The target is a bacterial Tetracyclin repressor-like C-terminal domain-containing protein.

Target sequence: MNGVAFESEILERLLEKDSRYPEKAYVFLLLSLQRVIGRLPKPRHVRGTELALGCRDLALELYGPMARTVLEHWGIRETSAFGDLVFNLLEVGVLSKSEEDARADFDAVFDFAEVFERAARRRHPA

Starting binder, a nanobody numbered sequentially along its chain: QVKLQQSGGGLVQPGGSLRLSCAASESISNILNMGWYRQAPGNQRELVATIILGALLVYADSVKGRFTISRDNAKNTVYLQMNNLEPGDTAVYYCNLRAFDSEGDLNDYWGQGTQVTVSS

Predicted starting complex, target first:
């Protein structure tokens, strides 16, 4: 994520709206979205569950065993937080909503402890 | 069909400044990227700066702190302010827009290119 910055006027509107999440959380979410779109065999609207799983994959790729710690530092403790970020971005006009989008699509997509604790233990076989 | 009209560019001395503009012929929804690439003779086209999803600013390492990308949504226009220009910035600069069309396909649109020459 080095060398990537959020546009300052948009960021100010986001932080005024919701103080739970810092700039890096929004940068991470949008990079995850771009990555998911780029991996589709035919580009289309990305669903909330797909984006949440994309965030999981990018977090593991960037931070490995520290993925959970980094996300929690940004206030992201469960998959519903990705929904908070998305809907904040929709409200300020960064993202466009489809009629199929629902906030509930981000609820309980995966369990942080199960995914990130399993990844952390891979370095110590048997 | 979206068309990108570029303006700006030209000849400037080292340390000088230029501002490039790129206007889209019509309002475009579902933009993934809008930004600038450059190509010097004998080289591949390289990223200079882009705005991802209207919000994330990405710069090539060689231009950070000297170049600023910005967008005027009301005019469907992206700008590149180039300060403290160096001879290594000499290239043809191309505006690029990546957006989904009405059928959901991702398309690249390119401006005609504008020459920037930094001459000692």

Every structure and outcome described here comes from computational prediction, and none has been measured.

## Variant 1: L56R

The L56R variant is predicted to form a looser complex with the target than the starting design, which remains the running best. L56, in the binder's CDR2 loop, nestles among the target's V4, F6, V27, L30 and L31, a hydrophobic patch formed by strand and helix. With arginine there, the binder cannot be placed reliably. The likely reason is that these nonpolar side chains offer nothing to compensate a buried charge.

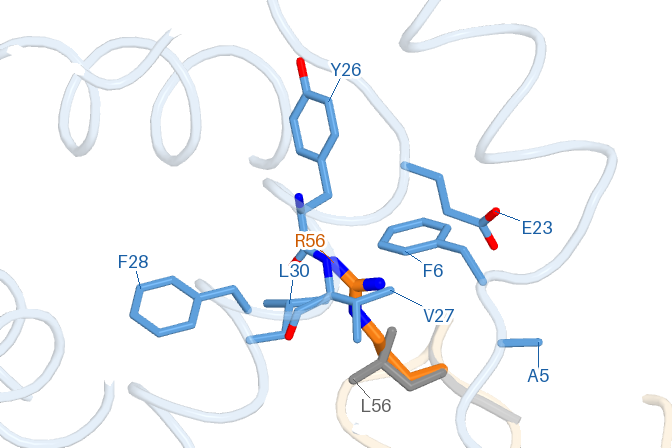
L56R laid onto the earlier design's pose, with the old side chain gray, the new one orange and target residues, including F6, V27 and L30, blue. Throughout, dashed lines are the polar contacts of just the one model drawn; some don't hold up in repeat predictions, and the text doesn't count them.

## Variant 2: L53E and A55P

Introduce L53E and A55P into CDR2 and the result is a predicted decline in binding. In the running best, L53 rests on the target's L30, while A55 touches the target's F6 and V94 and forms a backbone hydrogen bond with its E7. The variant has no dependable binding geometry. Glutamate brings charge to a nonpolar contact and proline alters the backbone, so either swap could be responsible.

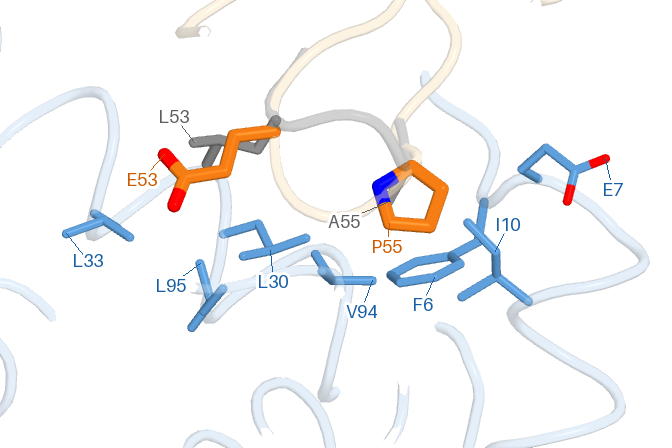
L53E and A55P laid onto the earlier design's pose, near target residues F6, E7, L30 and V94.

## Variant 3: A55P

Assessed with A55P alone, the binder is predicted to underperform the running best. Its placement is again uncertain, so proline is enough to unsettle the complex without L53E. Proline lacks an amide hydrogen and restricts backbone angles, and either property could disrupt the main-chain pairing with the target's E7.

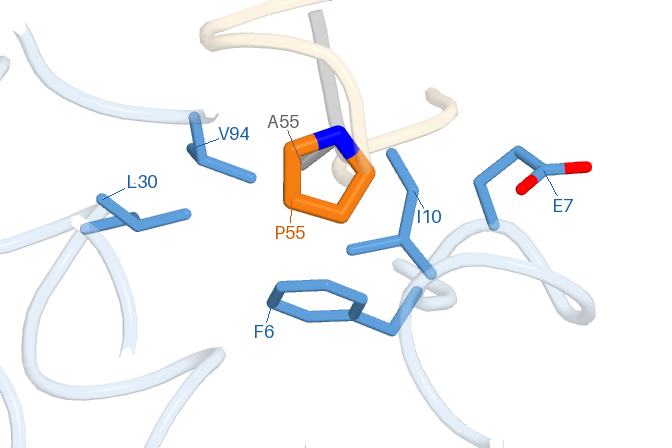
A55P laid onto the earlier design's pose, near target residues F6, E7 and V94.

## Variant 4: V58K

V58K is expected to improve binding, and this variant becomes the running best. Both valine and lysine at this CDR2 position lie against V4 on the target's strand. Lysine can plausibly keep that contact through its hydrocarbon stem while leaving its charged tip in water, but no new contact accounts for the gain.

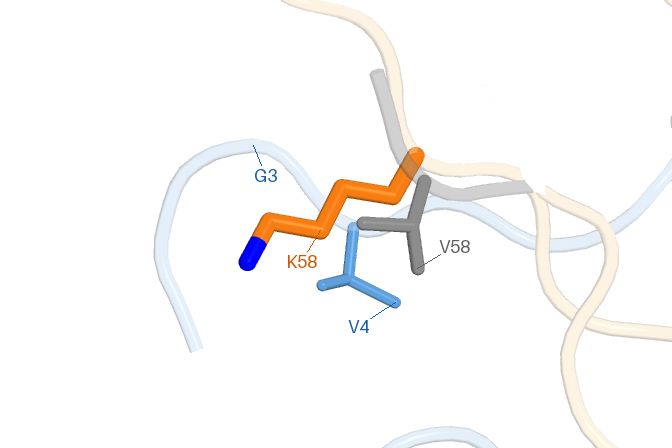
V58K beside target residues G3 and V4.

## Variant 5: I52G

The complex with the I52G variant is modelled as far weaker than that with the running best. I52, in CDR2, only grazes the target's Q34, yet with glycine the binder finds no well-defined position. So light a contact hardly explains the loss. Isoleucine may instead support the shape of the loop, which the more flexible glycine would loosen.

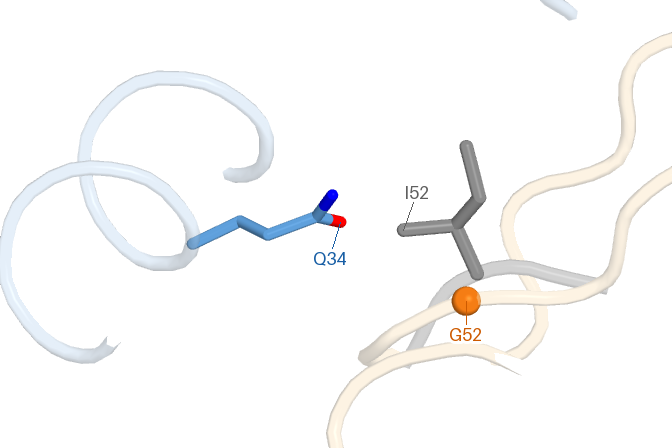
I52G beside target residue Q34.

## Variant 6: I52V, L53I and G104S

Combine I52V, L53I and G104S and computed binding declines against the running best. In CDR2, V52 still brushes the target's Q34, and I53 meets the same target helix residues as leucine does in the running best: L30, L33 and Q34. In CDR3, S104 keeps glycine's faint contact with the target's P43 but loses that with K42.

Elsewhere, the binder's L106 settles against P43 and its F100 leaves the target's I37. Small changes of shape seem to shift the fit, though no single swap can be blamed.

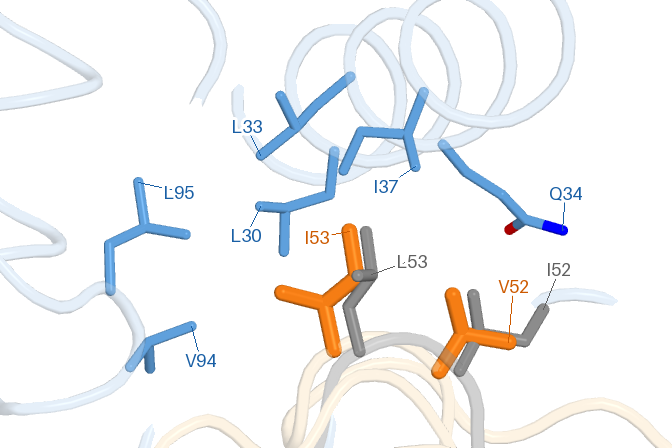
L53I and I52V near target residues L30, L33, Q34 and I37.

## Variant 7: N33D, D105E and L106K

With N33D, D105E and L106K, the binder is predicted to outperform the running best, and all three swaps carry forward. In CDR1, D33 forms a hydrogen bond with the target's Q34, which asparagine only skims. In CDR3, two positions with no stable contact in the running best find partners: E105 makes a salt bridge with the target's K42, and K106 donates a hydrogen bond to the backbone of the target's G38.

Glutamate is one methylene longer than aspartate, which may bring K42 within reach, and lysine supplies a donor that leucine lacks. The credit belongs to the set.

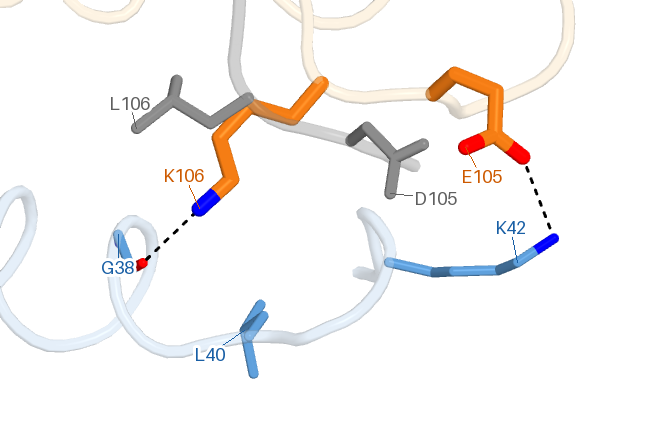
D105E and L106K near target residues G38, L40 and K42.

## Variant 8: D33W

D33W is expected to impair binding relative to the running best. The hydrogen bond from this CDR1 position to the target's Q34 gives way to a glancing touch. Tryptophan adds much bulk without finding a surface to cover, which suggests that a small polar residue is better suited here.

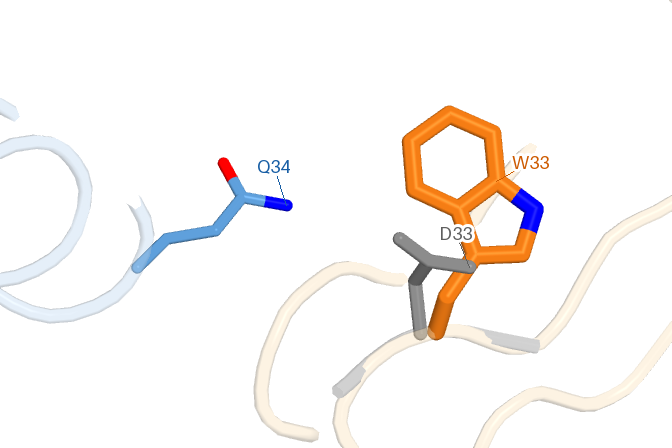
D33W beside target residue Q34.

## Variant 9: I28V and N107Y

The variant carrying I28V and N107Y is predicted to form a tighter complex than the running best, and takes its place. Neither position 28 in CDR1 nor position 107 in CDR3 holds a lasting contact with the target, before or after. The binder's K106 now lies against the target's P43 and gives up its hydrogen bond to G38, while the binder's D33 loses its bond to the target's Q34.

Those hydrogen bonds therefore appear dispensable. The contacts do not explain the gain, which may come indirectly from a change in loop shape.

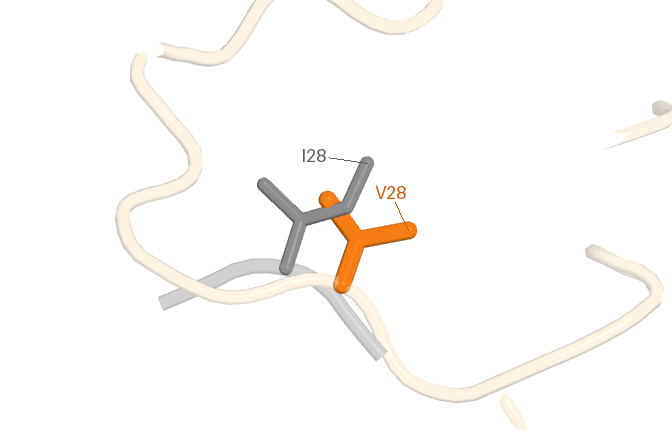
I28V, with no target residue close enough to be drawn.

## Variant 10: L56K, K58E and F100I

Introduce L56K, K58E and F100I and predicted binding falls far below that of the running best. Beforehand, L56 occupies the target's hydrophobic patch, K58 leans on its V4, and F100 in CDR3 covers its P43 and R44. Afterwards, no reliable arrangement emerges. Lysine at 56 probably meets the same difficulty as arginine, but the charge reversal at 58 and the loss of the ring at 100 may also contribute.

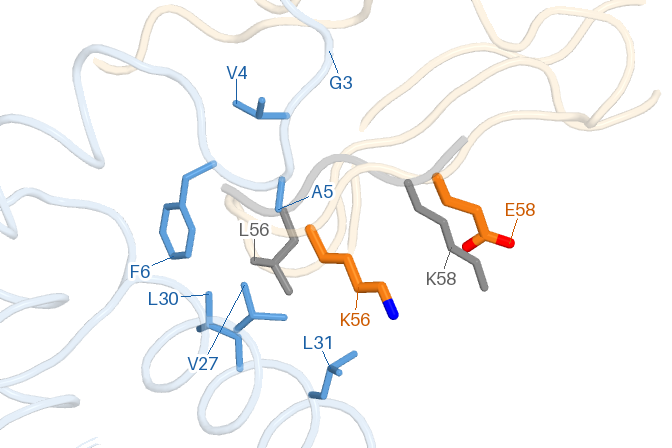
L56K and K58E near target residues V4, F6, V27, L30 and L31.

## Variant 11: L32D

Assessed with L32D, the binder is computed to underperform the running best by a wide margin. L32, in CDR1, lightly touches I37 on the target's helix, whereas aspartate keeps no regular contact. The effect extends to CDR3, where E105 loses its salt bridge to the target's K42 and K106 leaves the target's P43. Leucine may help hold the neighbouring loop in place, a nonpolar role that a short, charged side chain would fill poorly.

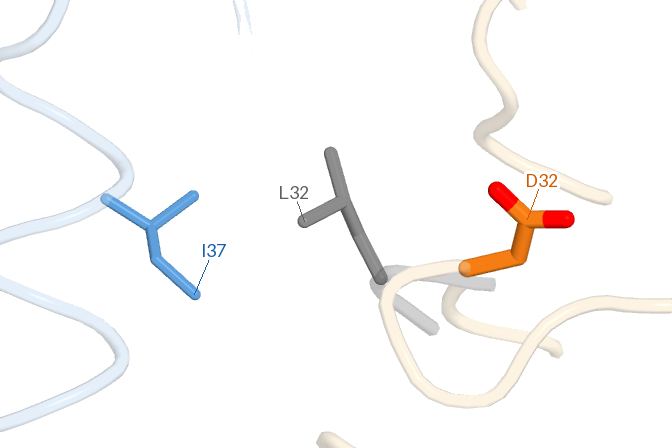
L32D beside target residue I37.

## Variant 12: L53Y, A55R and L57I

Together, L53Y, A55R and L57I are expected to impair binding severely. In the running best, these CDR2 residues span helix and strand: L53 meets the target's L30, L33 and Q34, A55 fits against its F6 and V94, and the backbones of A55 and L57 pair with its E7 and A5, respectively.

The variant cannot be positioned with confidence. Tyrosine and arginine may crowd the site, and isoleucine moves a branch next to the paired backbone, but their effects cannot be separated.

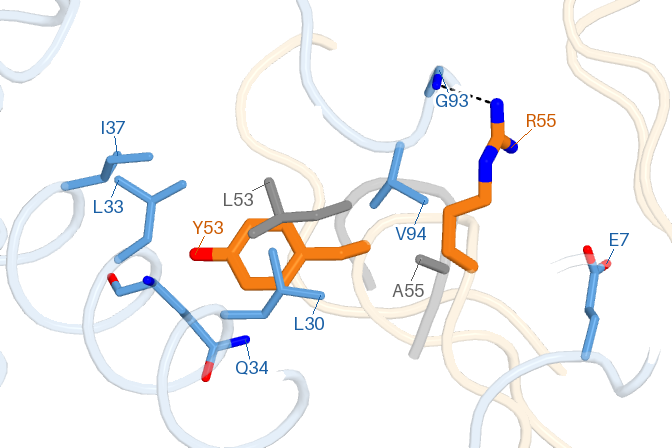
L53Y and A55R near target residues E7, L30, L33, Q34 and V94.

## Variant 13: F100Y

The complex with the F100Y variant is modelled as tighter than that with the running best, so the swap is kept. Like phenylalanine, tyrosine at this CDR3 position lies against P43 and R44 in a target loop. Its hydroxyl may suit the polar surroundings of the arginine while the ring preserves the packing, although no new hydrogen bond appears to support this reading.

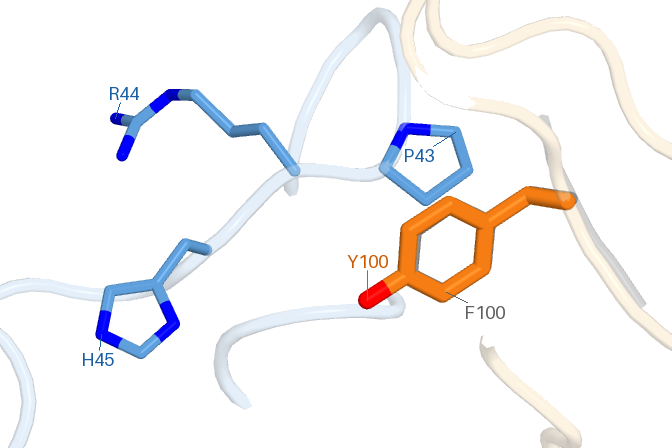
F100Y near target residues P43, R44 and H45.

## Variant 14: A55G

Make the swap A55G and predicted binding declines from the running best. Glycine keeps the backbone hydrogen bond to the target's E7 but loses alanine's contacts with F6 and V94. The binder's L57 picks up a contact with F6, apparently without making up the difference. Taken with A55P, this suggests that position 55 benefits from both a methyl group for packing and a backbone free to pair.

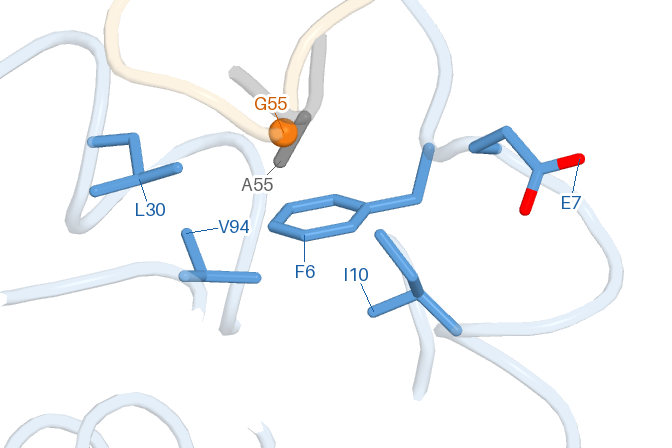
A55G near target residues F6, E7 and V94.

## Variant 15: L53I, L57V and G104A

With L53I, L57V and G104A, the binder is predicted to fall well short of the running best. I53 retains the target's Q34 but loses L30 and L33. V57 keeps its backbone bond to the target's A5, while its packing shifts from E7 to A5. A104, like glycine, only skims the target's K42 and P43. Nearby, the binder's E105 loses its salt bridge and its Y100 gains contact with the target's I37.

The lost helix packing and salt bridge could explain the large drop. Isoleucine keeps those helix contacts in variant 6, however, so its fit seems to depend on the surrounding residues.

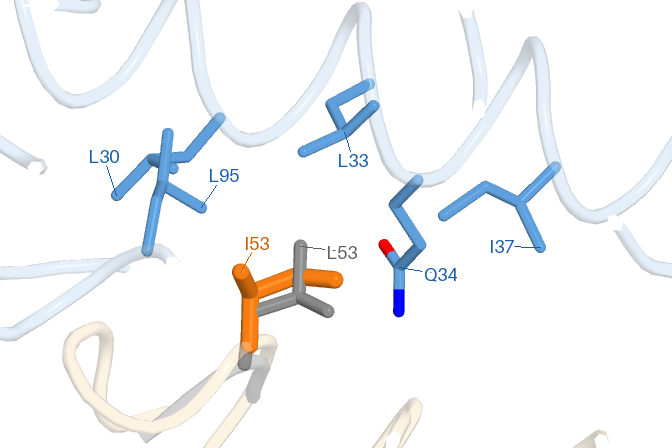
L53I near target residues L30, L33 and Q34.

## Variant 16: L56F and E105D

L56F with E105D is expected to impair binding greatly, leaving the running best unchanged. F56 still meets the target's V4, F6, L30 and L31 but misses V27, and D105 preserves the salt bridge to the target's K42. The binder's Y59 gains a backbone hydrogen bond with the target's G3, while its L57 loses contact with the target's E7.

The rigid ring may fit the patch less well than leucine and shift CDR2 against the strand, though a cost from the shorter acid at 105 cannot be excluded.

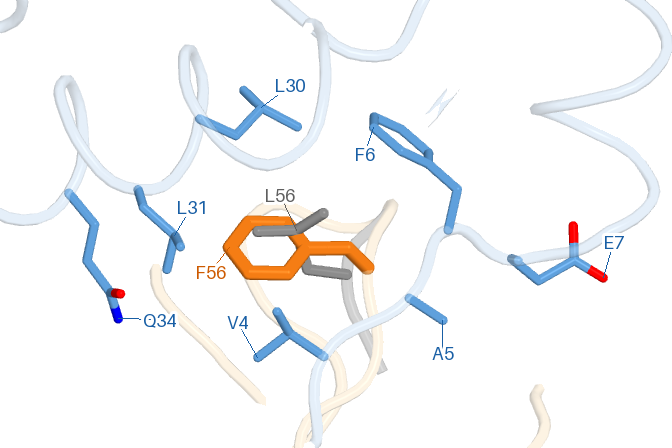
L56F near target residues V4, F6, L30 and L31.

## What the target wants

The overall best is variant 13, which carries I28V, N33D, V58K, F100Y, D105E, L106K and N107Y. It is predicted to bind far better than the starting design, through a confidently modelled interface.

Final sequence: QVKLQQSGGGLVQPGGSLRLSCAASESVSNILDMGWYRQAPGNQRELVATIILGALLKYADSVKGRFTISRDNAKNTVYLQMNNLEPGDTAVYYCNLRAYDSEGEKYDYWGQGTQVTVSS

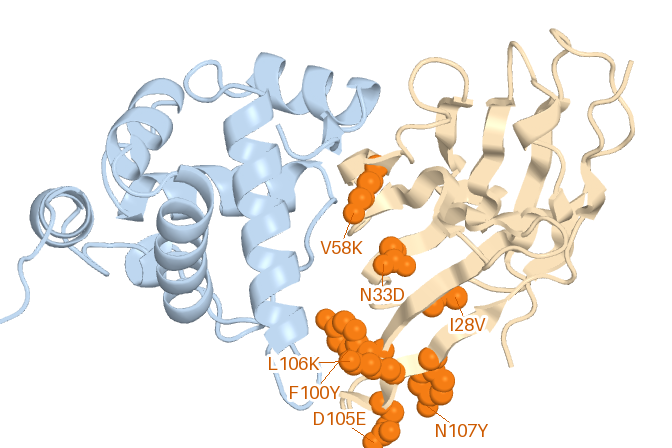
The whole final complex, with the target pale blue, the binder pale orange and the side chains that differ from the start as orange spheres.

The predictions favor a closely fitted, mostly nonpolar CDR2. Leucine at 56 occupies the target's patch of V4, F6, V27, L30 and L31, and leucine at 53 lies along its helix. Alanine at 55 and leucine at 57 pair their backbones with the target's E7 and A5. The binder's L32 and I52 are worth keeping hydrophobic despite their modest contacts.

Around this core, the predictions favor more polar side chains: lysine at 58 beside the target's V4, and tyrosine at 100 against its P43 and R44. Glutamate at 105, facing the target's K42, is favored as part of a set with the binder's D33 and K106, while its V28 and Y107 are favored as a pair without steady contact.

The changes to avoid are charge at 32 or 56, glycine at 52 or 55, proline at 55 and tryptophan at 33. Larger or differently branched residues at 53, 56 and 57 also fare poorly in the predictions, although they appear only in combination with other swaps.